# Side-chain swaps in a minibinder against a Cyclobacterium plasmid stabilization protein

The target was a plasmid stabilization protein from Cyclobacterium.

Target sequence: MKKLQVVWTDESLNDLEIIYDFLAEISRKSAKNVVQSILAKTRQLETFPESGSPHEANISIVGSYRFLVQGNYKIIYSIEGDALYVEAVVDTRQDPASLRF

Starting binder sequence: SGLVRVFRIIETAVGIIIDEGLGEEEVKKRTEKSQKAVEKLIEGDPELKEEVLELLDEEQEILTKLAEEKKASEESKEHVKYYFDKMREHVQRQ

A model of the two together, with the target as the first chain:
């Protein structure tokens, strides 16, 4: 079975940085654990790229997106050729209308 | 803060060391790649250095336990230790 390369976009890394910074104001240990869990969850996509669920993109976004859930976070990704792109990491408690995906 | 990017560098490299049973030479090459990547991040943000040193200690504890949980070979466990030892040495010099 072919392994796909998991590539984090700059935007998704920035999402993760924002999540870390927010959580670290309360607890640096919790922030590190959450980030580690999200990163560990995305590694399963190397072998099982279609293990996520279909994601309904926000208005005006063309393309086929999927997602995984880890804790309170939704990891939105797409597959393009030989690579899998992590496009966004969003808090599932956020207003869906405010999300870029 | 570049700390999350350092997180990703470490988790990716060590995850591979644990899961794939790399040879000594491949571990050295990946360690050097991680050193260069983290060096660039610290060069752009020198205050990051102390945070990275703390992260290396915390990640070493977590990922060593993960290697034991996944029943990685003794050679792979030694490579995990080698990775963190060399990363710490390199970051301390920055």
């Amino acid at each position: 079975m072919k392994k796909l390369q998991v590539v984090w976009t700059d935007e998704s890394l920035n999402d993760l940085e924002i999540i870390y910074d927010f959580l670290a104001e309360i607890s640096r240990k919790s922030a590190k654990n959450v980030v580690q869990s999200i990163l560990a969850k995305t590694r399963q996509l190397e072998t099982f790229p279609e293990s996520g669920s279909p994601h309904e993109a926000n208005i005006s976004i063309v393309g086929s997106y999927r997602f995984l859930v880890q804790g309170n976070y939704k990891i939105i990704y797409s597959i393009e050729g030989d690579a899998l792109y992590v496009e966004a990491v969003v808090d599932t408690r956020q207003d869906p209308a405010s999300l870029r995906f | 803060s570049g700390l999350v990017r350092v997180f990703r560098i470490i988790e990716t490299a060590v995850g591979i060391i644990i899961d794939e049973g790399l040879g000594e030479e491949e571990v050295k090459k990946r360690t050097e790649k991680s050193q260069k990547a983290v060096e660039k991040l610290i060069e752009g943000d020198p205050e990051l250095k102390e945070e990275v040193l703390e992260l290396l200690d915390e990640e070493q504890e977590i990922l060593t336990k993960l290697a034991e949980e996944k029943k990685a070979s003794e050679e792979s466990k030694e490579h995990v230790k080698y990775y963190f030892d060399k990363m710490r040495e390199h970051v301390q010099r920055q």

All structures and outcomes here were computed, with each predicted complex scored at its interface, and none was measured.

## 1. L63Q

The first candidate carried L63Q, in the binder's third helix, and predicted binding was essentially unchanged. Leucine had only grazed target Q36, and the more polar glutamine made no consistent contact, so there was apparently little to lose in this setting. The starting design remained the baseline.

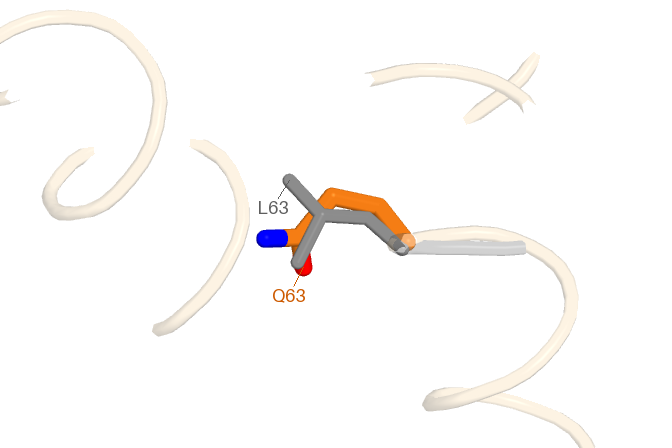
L63Q, with the old binder laid onto the new pose, the old side chain gray and the new one orange; target residues, blue in close-ups, are too distant to be drawn here. Here and below, any dashes link polar atoms that lie close in one sampled model; the description keeps to bonds found in a majority of the models.

## 2. V4K

V4K, in the first helix, was inferior by the score. Valine had nestled against target L16, E17 and Y20, whereas with lysine the binder could not be placed reliably on the target. A long, charged side chain probably suited this largely nonpolar patch poorly, and the swap was dropped.

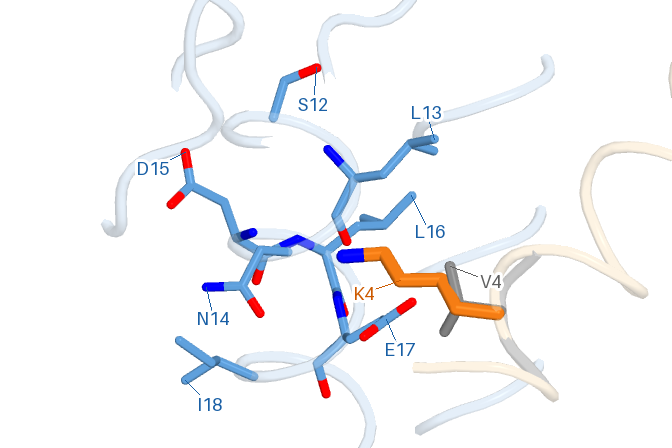
V4K, with the variant laid onto the earlier design's pose, beside target residues including L13, L16 and E17.

## 3. R5E

Reversing a first-helix charge with R5E left predicted binding about the same. Arginine had rested against target L13 and formed a salt bridge with E17, while glutamate brought a negative charge close to that same acid. This would normally be unfavorable, but the binder also adopted a different pose, which made the swap hard to interpret locally. The baseline kept R5.

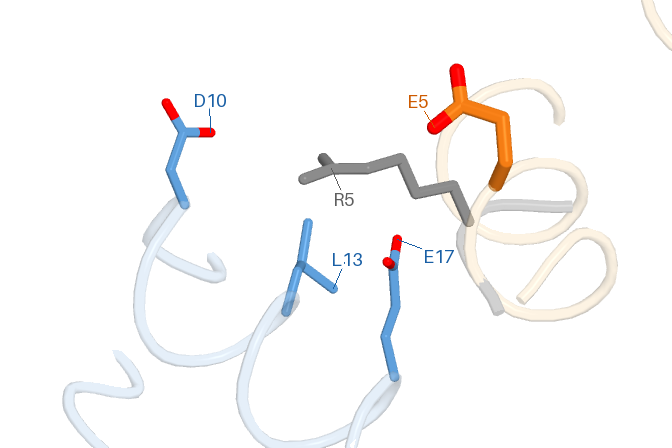
R5E with target D10, L13 and E17.

## 4. I16V

The candidate with I16V, further along the first helix, scored about level with the baseline. Isoleucine had brushed target R43, and the smaller valine had no lasting contact. Elsewhere, binder E54 gained a salt bridge with target K32, without evident benefit. The swap was not carried forward.

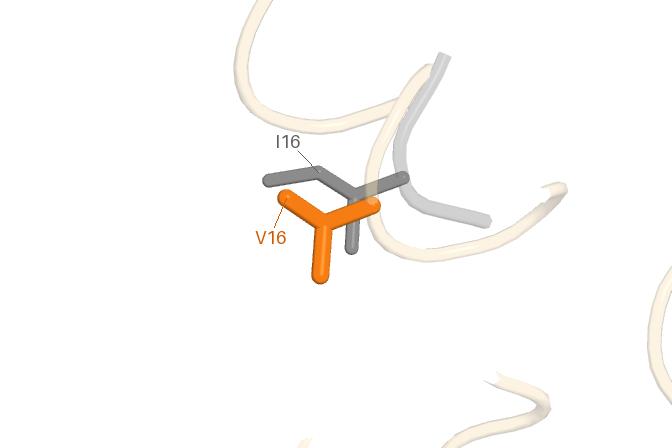
I16V, with no target residue near enough to be drawn.

## 5. R8Y

With R8Y in the first helix, predicted binding was greatly improved. Arginine had lain against target W8. Tyrosine kept that contact, reached target L13 as well, and made a hydrogen bond to the backbone of W8. Its ring probably matched these nonpolar neighbors better than a flexible, charged chain did, while holding its hydroxyl where the target's strand offered a partner.

Elsewhere, binder R5 gained a hydrogen bond to target N14, and binder E54 a salt bridge with target K32. This candidate became the baseline.

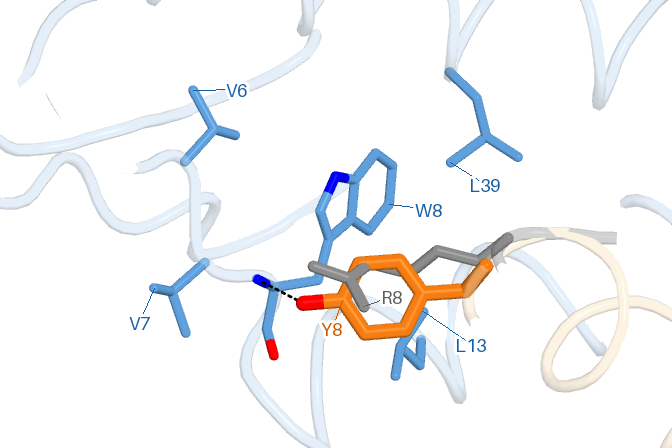
R8Y with target V6, V7, W8, L13 and L39.

## 6. F7R

At the neighboring position, F7R was far inferior by the score. Phenylalanine had spread across K32, V35, Q36 and L39 on a target helix, and arginine retained only the L39 contact. The likely cost was the loss of a broad hydrophobic cover for that surface. A new hydrogen bond from binder R5 to the backbone of target D10 did not make up for it, and F7 stayed.

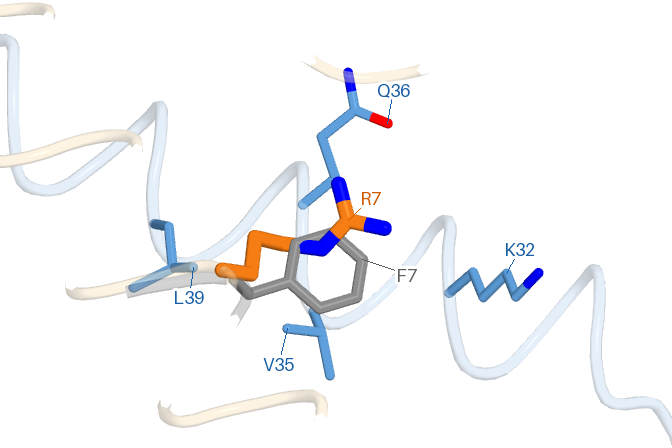
F7R with target K32, V35, Q36 and L39.

## 7. L66R

L66R, in the third helix, made no appreciable difference to predicted binding. Leucine had no regular partner on the target, and arginine placed its positive charge near target R43. Any repulsion seemed to be tolerated, perhaps because both side chains are long and mobile. The baseline did not change.

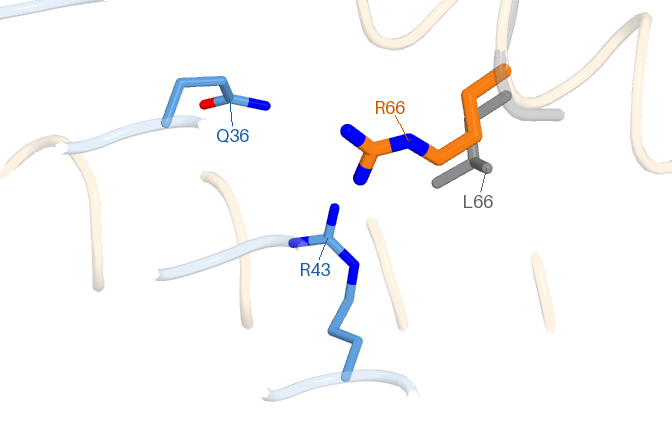
L66R with target Q36 and R43.

## 8. I62S

Predicted binding was reduced by I62S, about a turn earlier in the third helix. Isoleucine and serine each made only glancing contact with target Q36, so the contacts did not explain the result. One possibility is that the bulkier, nonpolar isoleucine helped support the binder's own helices. It was retained.

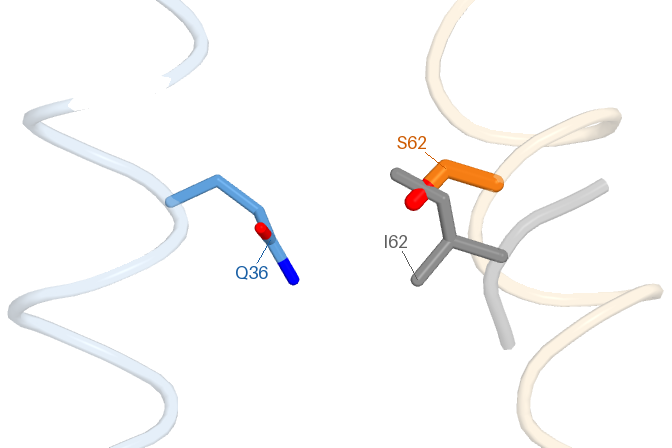
I62S with target Q36.

## 9. I62G

I62G, at the same position, was inferior to the baseline by the score. Glycine has no side chain, and the light contact with target Q36 disappeared. Since serine had kept that contact and still fared worse than isoleucine, a shared loss of nonpolar bulk or helix stability seemed the likelier cause. The swap was set aside.

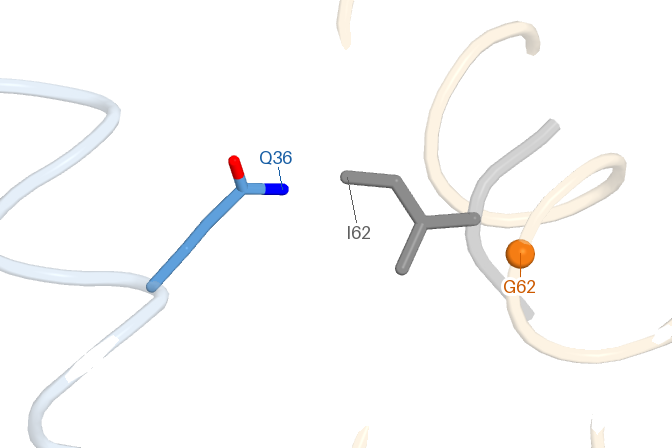
I62G with target Q36.

## 10. L66E

The candidate carrying L66E in the third helix was superior by the score. Where leucine had made no consistent contact, glutamate formed a salt bridge with target R43. Arginine at this position had brought no gain, which suggested that the benefit came from the complementary charge and that polarity alone was not enough.

Binder E11 also settled against target L39, while binder E51 lost a salt bridge with target R28. The baseline now carried both R8Y and L66E.

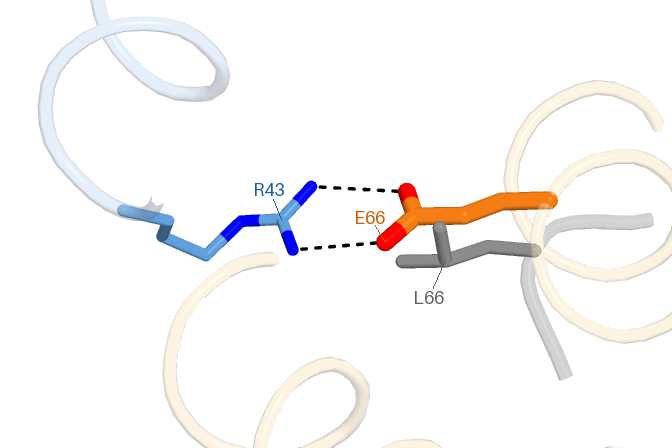
L66E with target R43.

## 11. F7L

F7L, in the first helix, reduced predicted binding. Leucine preserved the contacts with target V35, Q36 and L39 but no longer reached K32. Binder E11 also lost its contact with target L39, binder I62 its contact with target Q36, and binder E54 its salt bridge with target K32. Together with F7R, this suggested that the site favored the breadth of an aromatic ring as well as nonpolar character. Phenylalanine was kept.

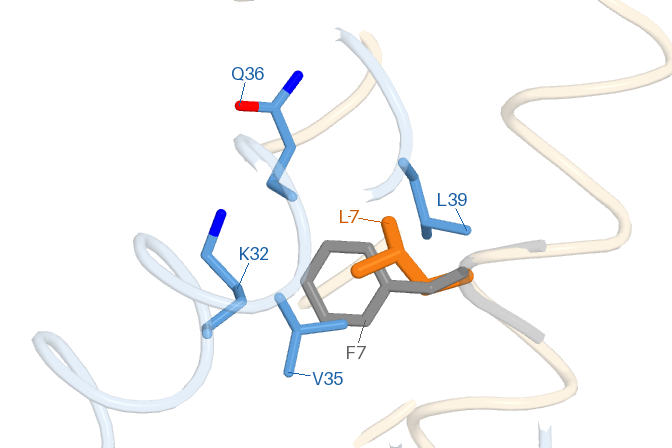
F7L with target K32, V35, Q36 and L39.

## 12. R5I

Predicted binding was sharply reduced by R5I in the first helix. In this baseline, arginine formed salt bridges with target D10 and E17, hydrogen-bonded to N14 and lay along L13. Isoleucine merely skimmed E17. A short hydrocarbon side chain could supply neither the charge nor the hydrogen bond, which probably accounted for the drop. The baseline stood.

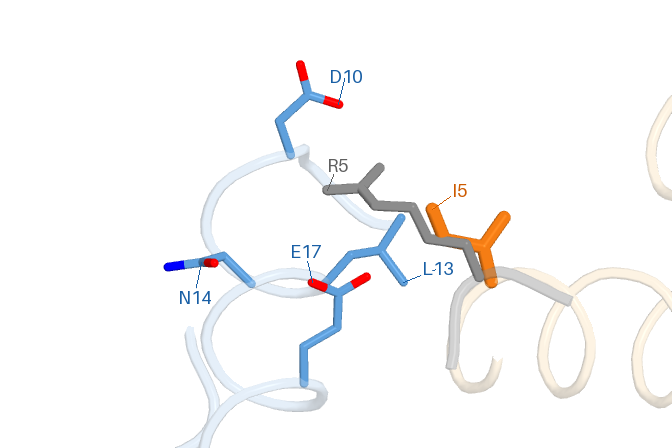
R5I with target D10, L13, N14 and E17.

## 13. E11Y

The first-helix swap E11Y was inferior by the score. Glutamate had combined contact with target L39 and a salt bridge to R43. Tyrosine stayed against L39 and both touched and hydrogen-bonded to target Q36, but gave up the bridge.

Elsewhere, binder D19 paired with target R43, and binder E59 hydrogen-bonded to target Q36. These additions apparently did not replace what an acid at position 11 had provided, and E11 remained.

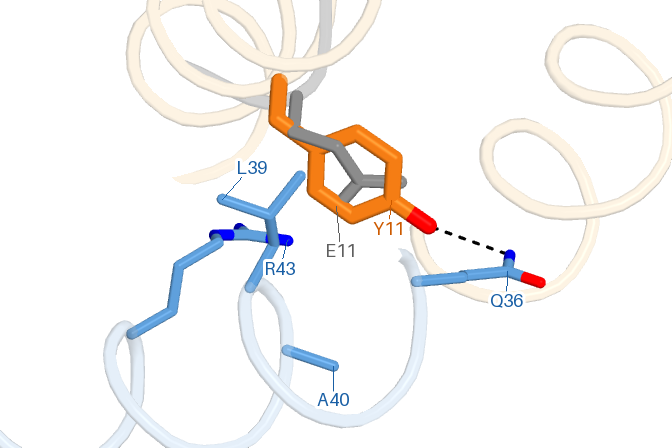
E11Y with target Q36, L39, A40 and R43.

## 14. E51D

Shortening a third-helix acid with E51D left predicted binding effectively unchanged. Glutamate had been only marginally in touch with target R28, while aspartate formed a salt bridge to it. That bridge may have added little because binder E54 already paired with R28 in the baseline. The swap was not adopted.

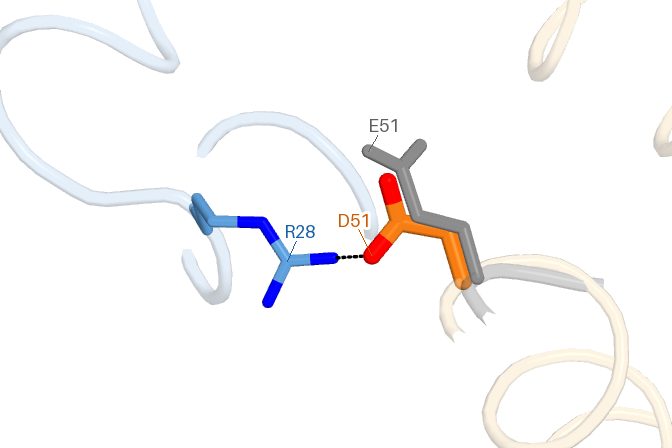
E51D with target R28.

## 15. L63Q

L63Q was tried again, now alongside R8Y and L66E, and was far inferior by the score. Leucine had made faint contact with target R43, and glutamine had no stable partner. The larger changes lay nearby: binder E11 and E66 both lost their salt bridges with R43, which paired with binder D19 instead, and binder I62 lost its contact with target Q36.

Leucine, which was kept, may have helped hold the arrangement around R43 in place. The starting design lacked E66, which could explain why the same swap had been neutral there.

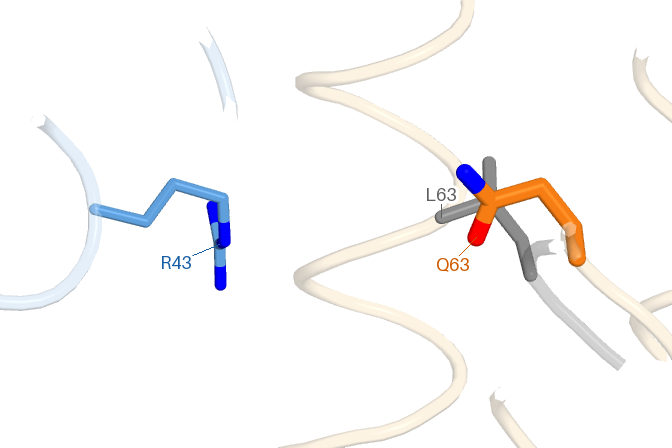
L63Q with target R43.

## 16. E58K

E58K, a charge reversal in the third helix, greatly reduced predicted binding. Glutamate had formed a salt bridge with target K32, whereas lysine leaned against target Q36. Binder E54 also lost its bridge with target R28. A positive charge was probably a poor match for this basic stretch of the target, and the baseline kept its acid.

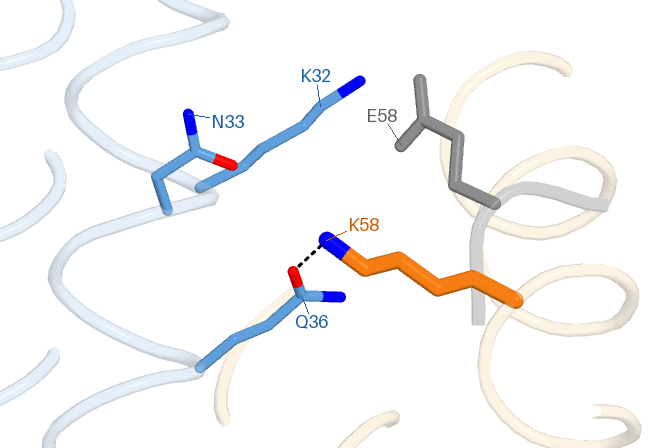
E58K with target K32, N33 and Q36.

## 17. S1Q

In the loop at the binder's N-terminus, S1Q was roughly equal to the baseline by the score. Serine had sat against target Y20 and made a backbone hydrogen bond to D21. Glutamine only brushed target E17, Y20 and D21, suggesting that the closer contacts at this end of the chain mattered little. Serine stayed.

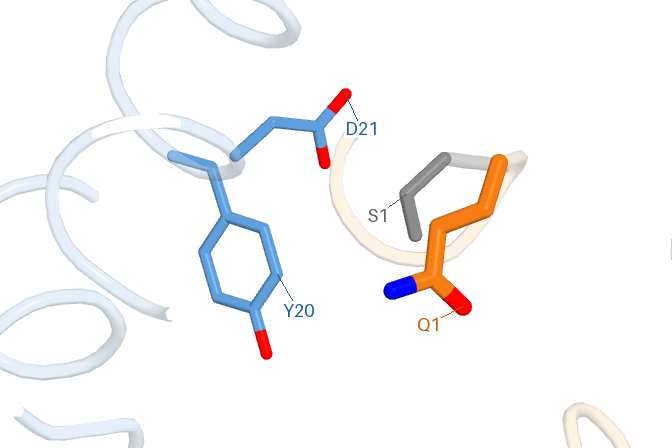
S1Q with target Y20 and D21.

## 18. R5T

R5T, in the first helix, reduced predicted binding. Threonine held none of arginine's contacts with target D10, L13, N14 and E17. Although polar, it is uncharged and was probably too short to reach these partners. Binder S1 gained a backbone hydrogen bond to target E17, which may have softened the loss, but the swap was not kept.

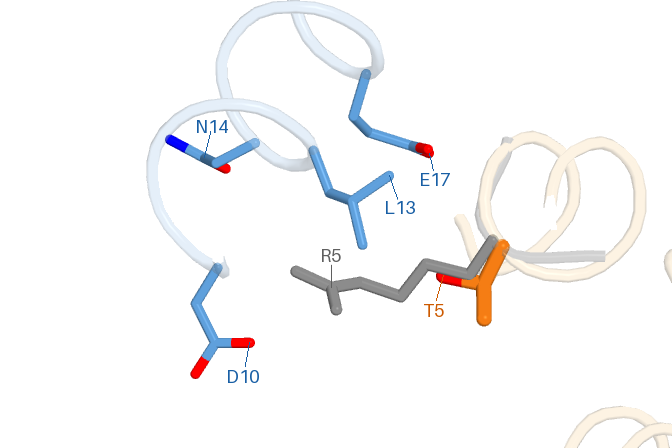
R5T with target D10, L13, N14 and E17.

## 19. R5Q

The candidate with R5Q was far inferior by the score. Glutamine is longer than threonine and can donate hydrogen bonds, yet it made no persistent contact where arginine had spanned target D10 to E17. In this pose, the site appeared to need both reach and positive charge, and R5 was retained. The neutral R5E result had come in a different pose and before R8Y, when arginine had a less extensive network to lose.

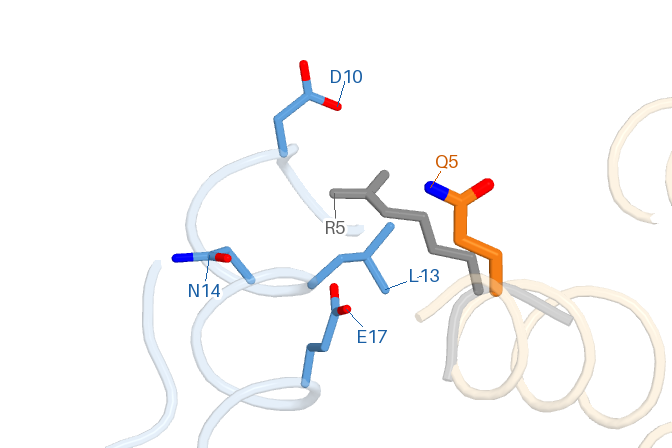
R5Q with target D10, L13, N14 and E17.

## The final design

The best design overall was candidate 10, which carried R8Y and L66E and was far superior to the starting design by the score. Its interface was predicted with confidence.

Final binder sequence: SGLVRVFYIIETAVGIIIDEGLGEEEVKKRTEKSQKAVEKLIEGDPELKEEVLELLDEEQEILTKEAEEKKASEESKEHVKYYFDKMREHVQRQ

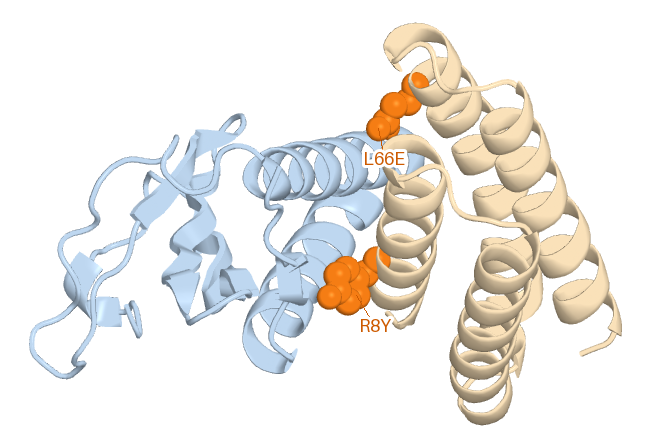
The whole final complex, with the target pale blue, the binder pale orange and the side chains changed by R8Y and L66E as orange spheres.

## What this target wants from a binder

The predictions favored a first helix that covered the target's nonpolar surfaces. That meant a compact hydrophobic side chain at binder position 4, against target L16, E17, Y20 and V35, and phenylalanine at position 7, across target K32, V35, Q36 and L39. At position 8 they favored tyrosine, which combined contact with target W8 and L13 and a hydrogen bond to the strand's backbone.

Around that core, they favored complementary charges: arginine at binder position 5 for target D10 and E17, glutamate at position 58 for target K32, and glutamates at positions 11 and 66 for target R43. Binder E54 also paired with target R28 and K32, though it was never swapped. Bulky nonpolar residues were preferred at binder position 62 and, with Y8 and E66 present, at position 63, despite their modest contact with the target.

The swaps to avoid, by these predictions, were those that put a positive charge at binder position 4, 7 or 58, shrank F7 or I62, or replaced R5, E11 or L63 once the surrounding salt bridges had formed. The swaps tried at positions 1, 16 and 51 made little difference, and an added salt bridge or hydrogen bond was no guarantee of improved predicted binding.